# Designing a minibinder for a PadR family regulator

The target is a PadR family transcriptional regulator from Halobacteriales.

Target sequence: MPDLTALQRDILFAVAGLDSPNGQEIRRELAETQGRNVLSGHIYITLGQLVDKGLITKRARDGRSNEYSLTDRGDRWLRDRLQWEDAYVSLKRVEGV

Starting binder: MSMSSSDKEELREFARLIRTFARLLRRFERRGGDDEEAAEDLLAQLEKHRARFRKMAKKSKFGRTLLRRSWYYASLARRYLRRLRQ

Here is the predicted structure of the unmutated complex.
Amino acid sequence: MPDLTALQRDILFAVAGLDSPNGQEIRRELAETQGRNVLSGHIYITLGQLVDKGLITKRARDGRSNEYSLTDRGDRWLRDRLQWEDAYVSLKRVEGV
Amino acid sequence: MSMSSSDKEELREFARLIRTFARLLRRFERRGGDDEEAAEDLLAQLEKHRARFRKMAKKSKFGRTLLRRSWYYASLARRYLRRLRQ
């Protein structure tokens, strides 16, 4: 399972969950779910990194923006990550803390 | 950062909901049946509770983990529905 930064991981999940979002839709989702105000430039750099890693694809949506969707490799990364988290997150559950 | 007792209880409820969704999706994959209505119900339930999931994700790292699972399950359900409708 290749390493991703926290931002790369969160964007990858948001791409999966938002169904072919553009960069600003992803940025808005992160702000609404995490209180993370990520600069637009940083979003697009990170999306480019995920494209370069073969985890998402970029395509023109209409004249001014691009949309992003998972590749098969991106889907496998997310599935492997969830399996890894299940082994550790359930052991660190917040019950009683 | 501490959480209130009601926040912890809501997080447990969210976790139970997510585990239920995971079990349903595994049934769909294993059985290979035409569970279109169940997959649509799963997506509707995810959307119905979306604002609540977003709020819990802002309050804790565990809530963010559960939200990420819900994003992936929505993706799987959509893919399953597309295959059924071809």
């Amino acid at each position: 399972m290749p390493d991703l930064t926290a931002l790369q991981r969160d964007i990858l999940f948001a791409v999966a969950g938002l169904d072919s979002p553009n960069g600003q839709e992803i940025r808005r989702e992160l702000a609404e779910t995490q209180g993370r105000n990520v600069l637009s430039g940083h979003i697009y750099i990170t999306l480019g990194q995920l494209v370069d890693k073969g985890l998402i694809t970029k395509r023109a949506r209409d004249g001014r923006s691009n949309e992003y969707s998972l590749t098969d490799r991106g889907d496998r990364w997310l599935r492997d990550r969830l399996q890894w988290e299940d082994a550790y997150v359930s052991l660190k559950r917040v019950e009683g803390v | 950062m501490s959480m209130s007792s009601s926040d912890k209880e809501e997080l447990r409820e969210f976790a139970r909901l997510i585990r239920t969704f995971a079990r349903l999706l595994r049934r769909f994959e294993r059985r290979g049946g035409d569970d279109e209505e169940a997959a649509e119900d799963l997506l509707a339930q995810l959307e119905k509770h979306r604002a609540r999931f977003r709020k819990m994700a802002k309050k804790s790292k565990f809530g963010r983990t559960l939200l990420r699972r819900s994003w992936y399950y929505a993706s799987l359900a959509r893919r399953y529905l597309r295959r059924l409708r071809q």

All structures and outcomes here are model predictions, untested by experiment.

## Trial 1: R78D

What does reversing a charge in binder helix 3 do? R78D is a poorer predicted binder than the starting design, which remains the reference, the best design so far. Arg78 hydrogen-bonds to the backbone of target Gly17 and forms a salt bridge with Asp19. The variant has no reliable pose, but aspartate would probably repel Asp19.

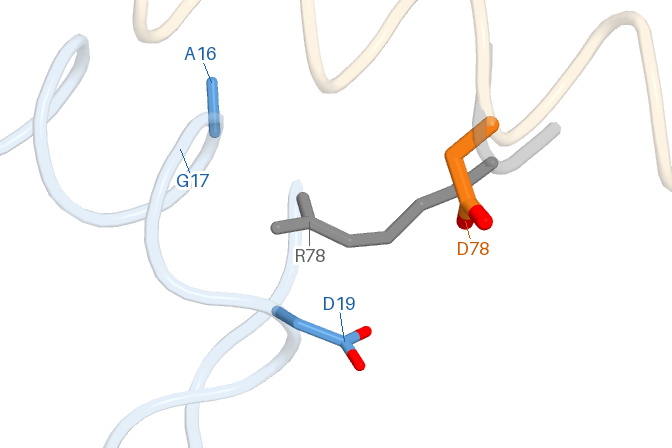
R78D near target Ala16, Gly17 and Asp19, with the old side chain gray, the new one orange and target residues blue. In every panel, a dashed line is a polar contact in that particular model; a bond that most other predictions lack is treated as absent in the text.

## Trial 2: R64Y, R68K, W71K

How do these helix 3 swaps fare? Predicted affinity decreases, and placement becomes uncertain. In the reference, Arg64 touches target Gln34, Arg68 pairs with Glu85, and Trp71 lies against Phe13, Ala14 and Gly17 while hydrogen-bonding to Glu29. Flexible lysine may replace that ring poorly, though no swap is isolated.

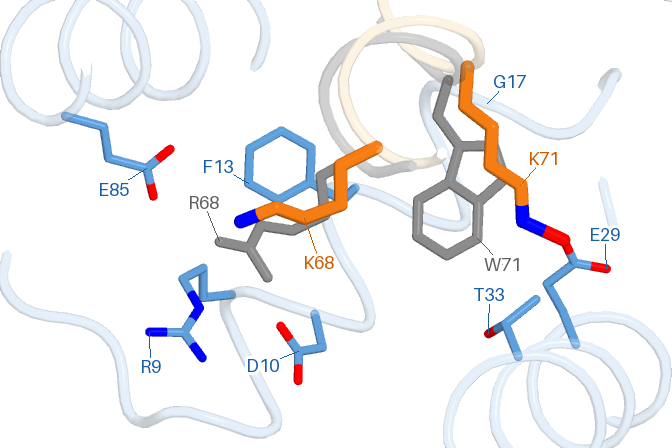
W71K and R68K with target Phe13, Gly17, Glu29 and Glu85.

## Trial 3: R19D, T65R, Y72S

What if a helix 1 charge reversal accompanies two helix 3 swaps? The variant underperforms in silico, without a dependable pose. Binder Arg19 and Thr65 contribute little contact, whereas Tyr72 hydrogen-bonds to target Asp75 and rests on Leu78, Arg79 and Leu82. Small, polar serine may leave those leucines uncovered.

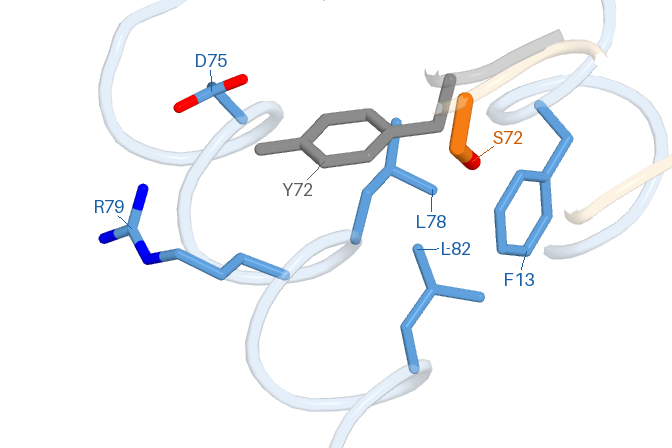
Y72S, laid onto the earlier design's pose, with target Asp75, Leu78, Arg79 and Leu82.

## Trial 4: W71Y

What comes of exchanging one aromatic residue for another in helix 3? Predicted affinity increases greatly, and W71Y joins the reference. Like tryptophan, Tyr71 packs against target Phe13, Ala14, Gly17 and Glu29 and hydrogen-bonds to Glu29. The unchanged contacts do not explain the gain; perhaps the smaller ring fits more comfortably.

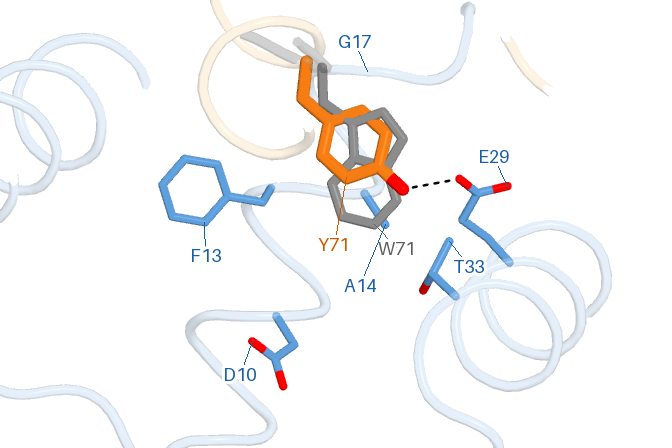
W71Y with target Phe13, Ala14, Gly17 and Glu29.

## Trial 5: R54K, R68N, Y71Q

How does lysine in helix 2 combine with two amides in helix 3? The set is predicted to be strongly deleterious, and no clear pose emerges. In the reference, Arg54 pairs with target Glu29 and Glu32, and Arg68 with Asp10 and Glu85. Glutamine at 71 could still hydrogen-bond but offers Phe13 no ring, one possible cause.

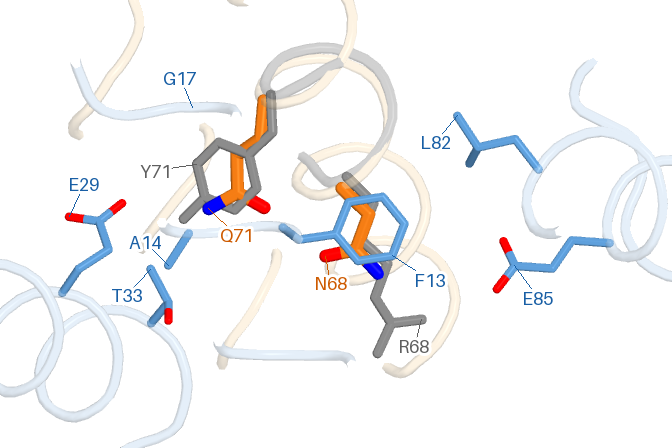
Y71Q and R68N with target Phe13, Gly17, Glu29 and Glu85.

## Trial 6: R54M, L67N, R78S

What follows from these swaps across helices 2 and 3? The result is a far poorer predicted binder, with uncertain placement. It gives up the charge facing target Glu29 and Glu32, the leucine against Thr33, and the arginine reaching Asp19 and the backbone of Ala16 and Gly17. Any of these losses could matter.

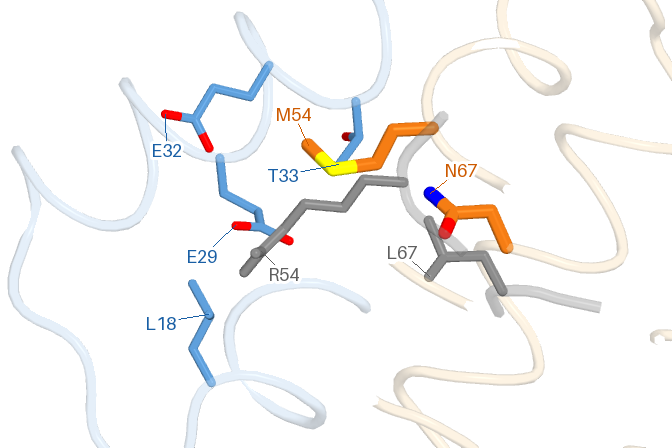
R54M and L67N with target Glu29, Glu32 and Thr33.

## Trial 7: R19Q

Does removing a charge from helix 1 matter? R19Q is predicted to be neutral and is not kept. Binder Arg19 only grazes target Val94 and Glu95. Gln19 settles against Glu95, and binder Arg54 adds packing with Glu29 and Glu32, to no evident benefit. Position 19 seems peripheral.

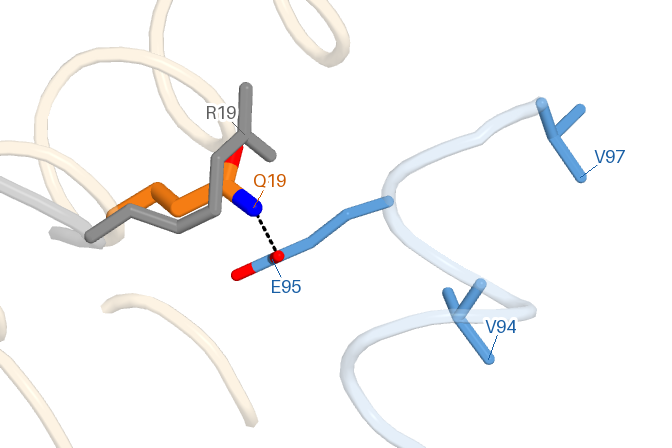
R19Q with target Val94, Glu95 and Val97.

## Trial 8: A74P, R78Y

How does helix 3 take a proline and a tyrosine? Predicted affinity decreases sharply, and the pose is unresolved. Binder Ala74 just brushes target Gly17, but proline tends to disrupt helices. Tyrosine also lacks the positive charge that Arg78 presents to target Asp19, so either swap may be responsible.

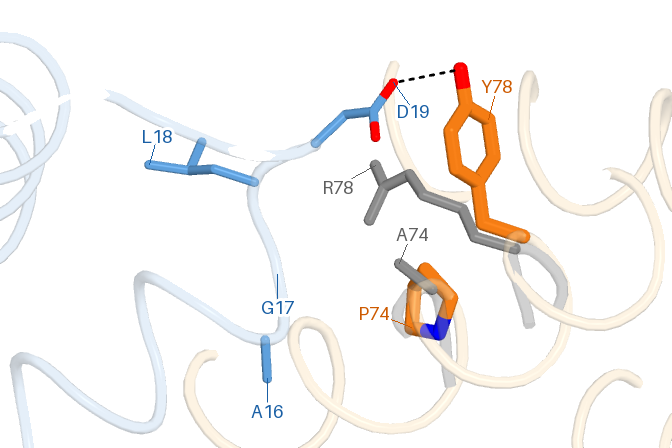
R78Y and A74P with target Ala16, Gly17 and Asp19.

## Trial 9: R68N, Y71Q

What do trial 5's amides do without R54K? They again underperform badly in silico, with no trustworthy pose, so that loss does not require R54K. Arg68's salt bridges to target Asp10 and Glu85 and Tyr71's ring against Phe13 are removed together, leaving their roles entangled.

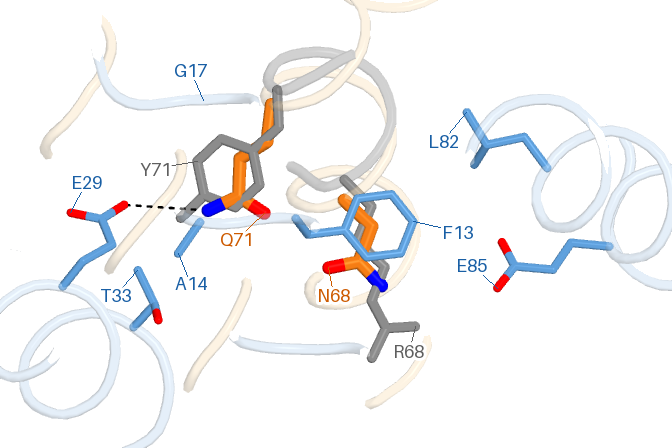
Y71Q and R68N with target Phe13, Ala14, Glu29 and Glu85.

## Trial 10: R19A, R69K, Y71K

What about alanine in helix 1 with two lysines in helix 3? This is a much poorer predicted binder, and its position is unclear. Binder Arg19 is marginal, while Arg69 touches target Leu82 and Leu91 and pairs with Asp86. Since lysine preserves that charge, losing the ring at 71 is the likelier cause.

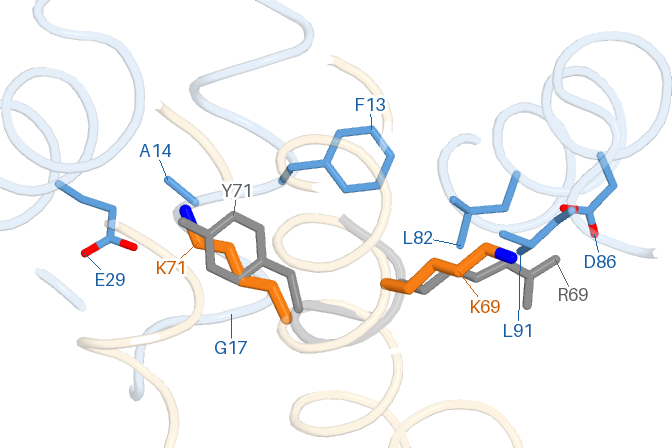
Y71K and R69K, laid onto the earlier design's pose, with target Phe13, Glu29, Leu82 and Asp86.

## Trial 11: Y72T

How does a small, branched, polar residue do at 72 in helix 3? Y72T is predicted to be deleterious. Threonine still touches target Leu82 but loses tyrosine's hydrogen bond to Asp75 and its packing there and on Leu78 and Arg79. Binder Leu76 now meets target Arg79, and binder Arg79 pairs with Asp72, apparently without compensating.

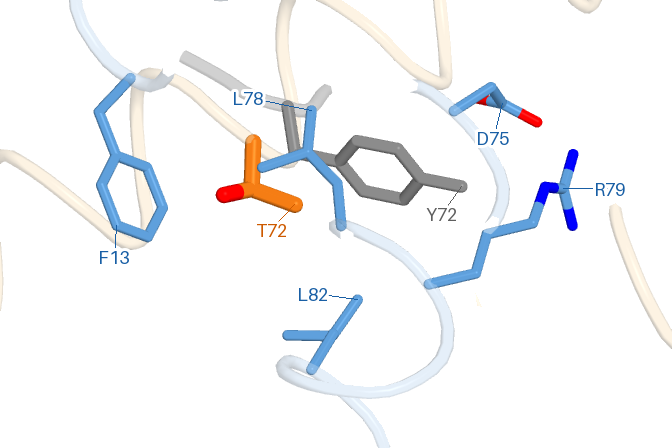
Y72T with target Asp75, Leu78, Arg79 and Leu82.

## Trial 12: R54K, Y71V

What happens with lysine at 54 and valine at 71? Predicted affinity falls steeply, and no pose is convincing. Lysine retains the charge facing target Glu29 and Glu32. Valine can neither hydrogen-bond to Glu29 nor span Phe13, Ala14 and Gly17 as a ring does, suggesting that hydrophobicity alone is insufficient at 71.

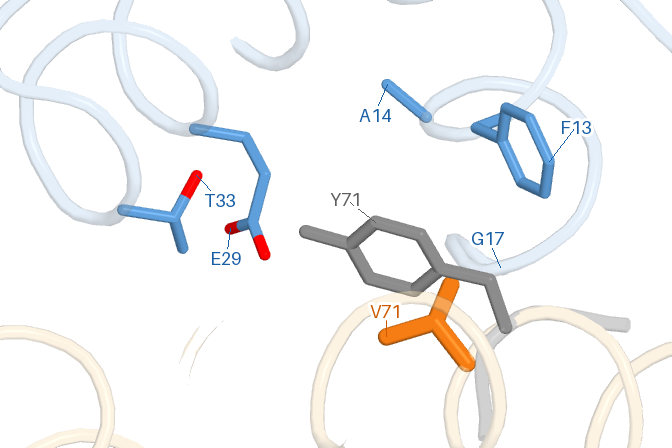
Y71V with target Phe13, Ala14, Gly17 and Glu29.

## Trial 13: K58R, Y72V

How does arginine in helix 2 combine with valine in helix 3? The pair outperforms the reference in silico, and both swaps are kept. Lys58 only rests on target Thr33; Arg58 adds packing on Glu32 and hydrogen bonds to the backbone of both. Val72 gives up Asp75 and Arg79 but touches Phe13, Leu78 and Leu82, a greasy patch that may suit its methyl groups better than threonine's hydroxyl.

Elsewhere, binder Leu76 meets target Arg79, and binder Arg78 and Arg79 gain salt bridges to Asp19 and Asp72. Neither swap can be credited alone.

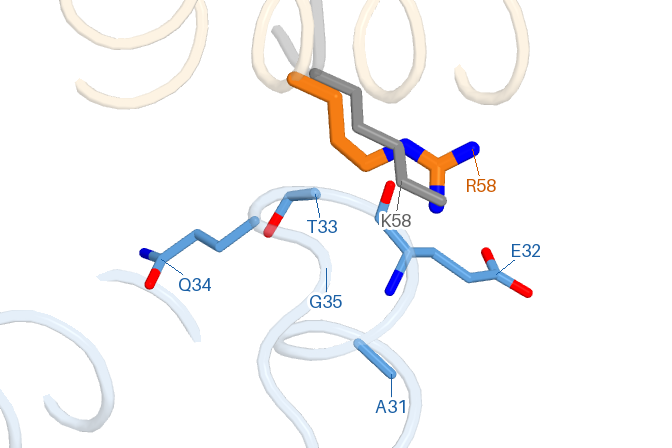
K58R with target Ala31, Glu32 and Thr33.

## Trial 14: R58Q, R79L

What if arginines in helices 2 and 3 become uncharged? Predicted affinity decreases. Gln58 keeps the hydrogen bond to target Glu32's backbone and the packing on Thr33, but loses the other Arg58 contacts. Leu79 makes no lasting contact, whereas arginine pairs with target Asp72 and touches Asp75. These losses seem to outweigh a contact gained between binder Arg64 and target Gln34.

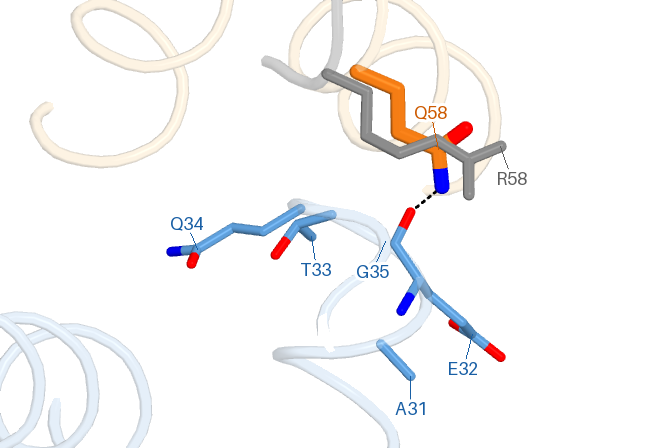
R58Q with target Glu32, Thr33 and Gln34.

## Trial 15: E29Y, R79D

How do tyrosine in helix 1 and aspartate in helix 3 fare? Together they are predicted to be highly deleterious. The pose shifts, and neither new residue engages the target steadily. The salt bridges from binder Glu29 to target Arg79 and from binder Arg79 to target Asp72 disappear. Aspartate may also be repelled by target Asp72 and Asp75.

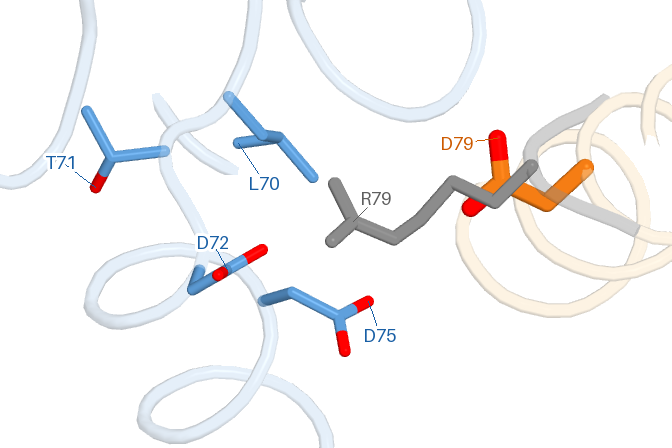
R79D with target Leu70, Asp72 and Asp75.

## Trial 16: R54K, R68N, L76I

What do R54K and R68N do with L76I in helix 3? The variant is a better predicted binder and becomes the reference. Lys54 preserves the salt bridges to target Glu29 and Glu32, and binder Arg50 gains one to Glu29. Ile76 rests on target Arg79, as leucine does. Asn68 still touches Phe13; it loses the salt bridge to Asp10 but ends a possible repulsion from target Arg9.

No swap is isolated. Still, R54K and R68N are tolerated here with Tyr71 intact, which points to position 71 in trials 5, 9 and 12.

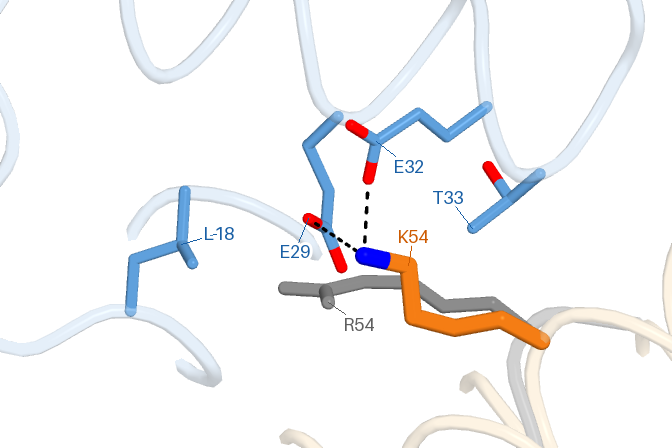
R54K with target Glu29, Glu32 and Thr33.

## Trial 17: R50F, R64S, R78Y

What comes of replacing three arginines across helices 2 and 3? The variant underperforms by a wide margin in silico. Contacts from Arg50 to target Glu29, Arg64 to Gln34, and Arg78 to Gly17 and Asp19 vanish, with no steady replacements. The pose shifts, and binder Lys54 loses target Glu32. These arginines may jointly help orient the binder.

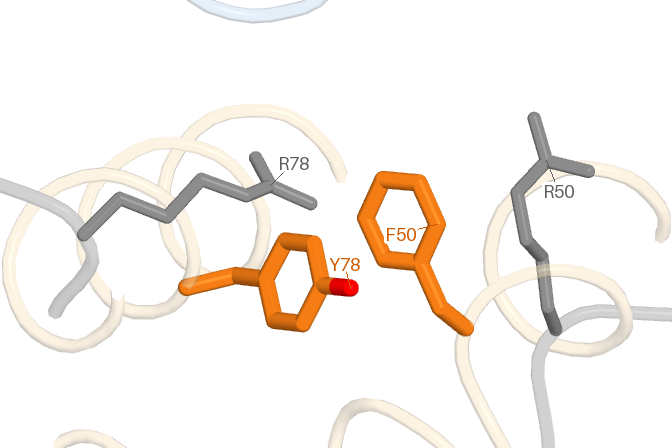
R78Y and R50F, with the old binder laid onto the new pose and no target residue close enough to draw.

## The final design

The best design comes from trial 16 and carries R54K, K58R, R68N, W71Y, Y72V and L76I. It is a far better predicted binder than the start, with a confidently modelled interface.

Final binder: MSMSSSDKEELREFARLIRTFARLLRRFERRGGDDEEAAEDLLAQLEKHRARFKKMARKSKFGRTLLNRSYVYASIARRYLRRLRQ

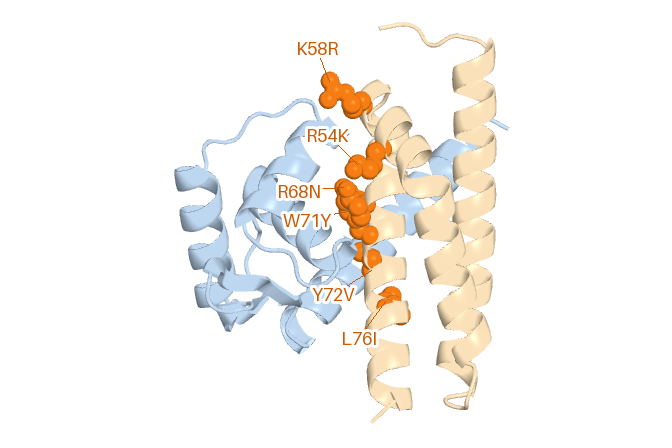
The final complex, with the target pale blue, the binder pale orange and side chains that differ from the start as orange spheres.

## What this target wants

The predictions favor an aromatic hydrogen-bond donor at binder position 71, tyrosine over tryptophan, covering target Phe13, Ala14 and Gly17 and reaching Glu29. Beside it, nonpolar Val72 suits target Phe13, Leu78 and Leu82, although its benefit appears only alongside K58R.

Around this core, they favor positive side chains facing the target's acids: Arg50 and Lys54 toward Glu29, Lys54 also toward Glu32, Arg69 toward Glu85 and Asp86, Arg78 toward Asp19, and Arg79 toward Asp72 and Asp75. Binder Arg58 reaches the backbone around target Ala31, while binder Glu29 and Ile76 meet target Arg79. Positions 19 and 68 need not be charged.

They argue against nonaromatic residues at 71, small polar residues at 72, and replacing binder Arg78 or Arg79, especially with an acid. Proline within helix 3 is also suspect, though much of this evidence comes from combined swaps.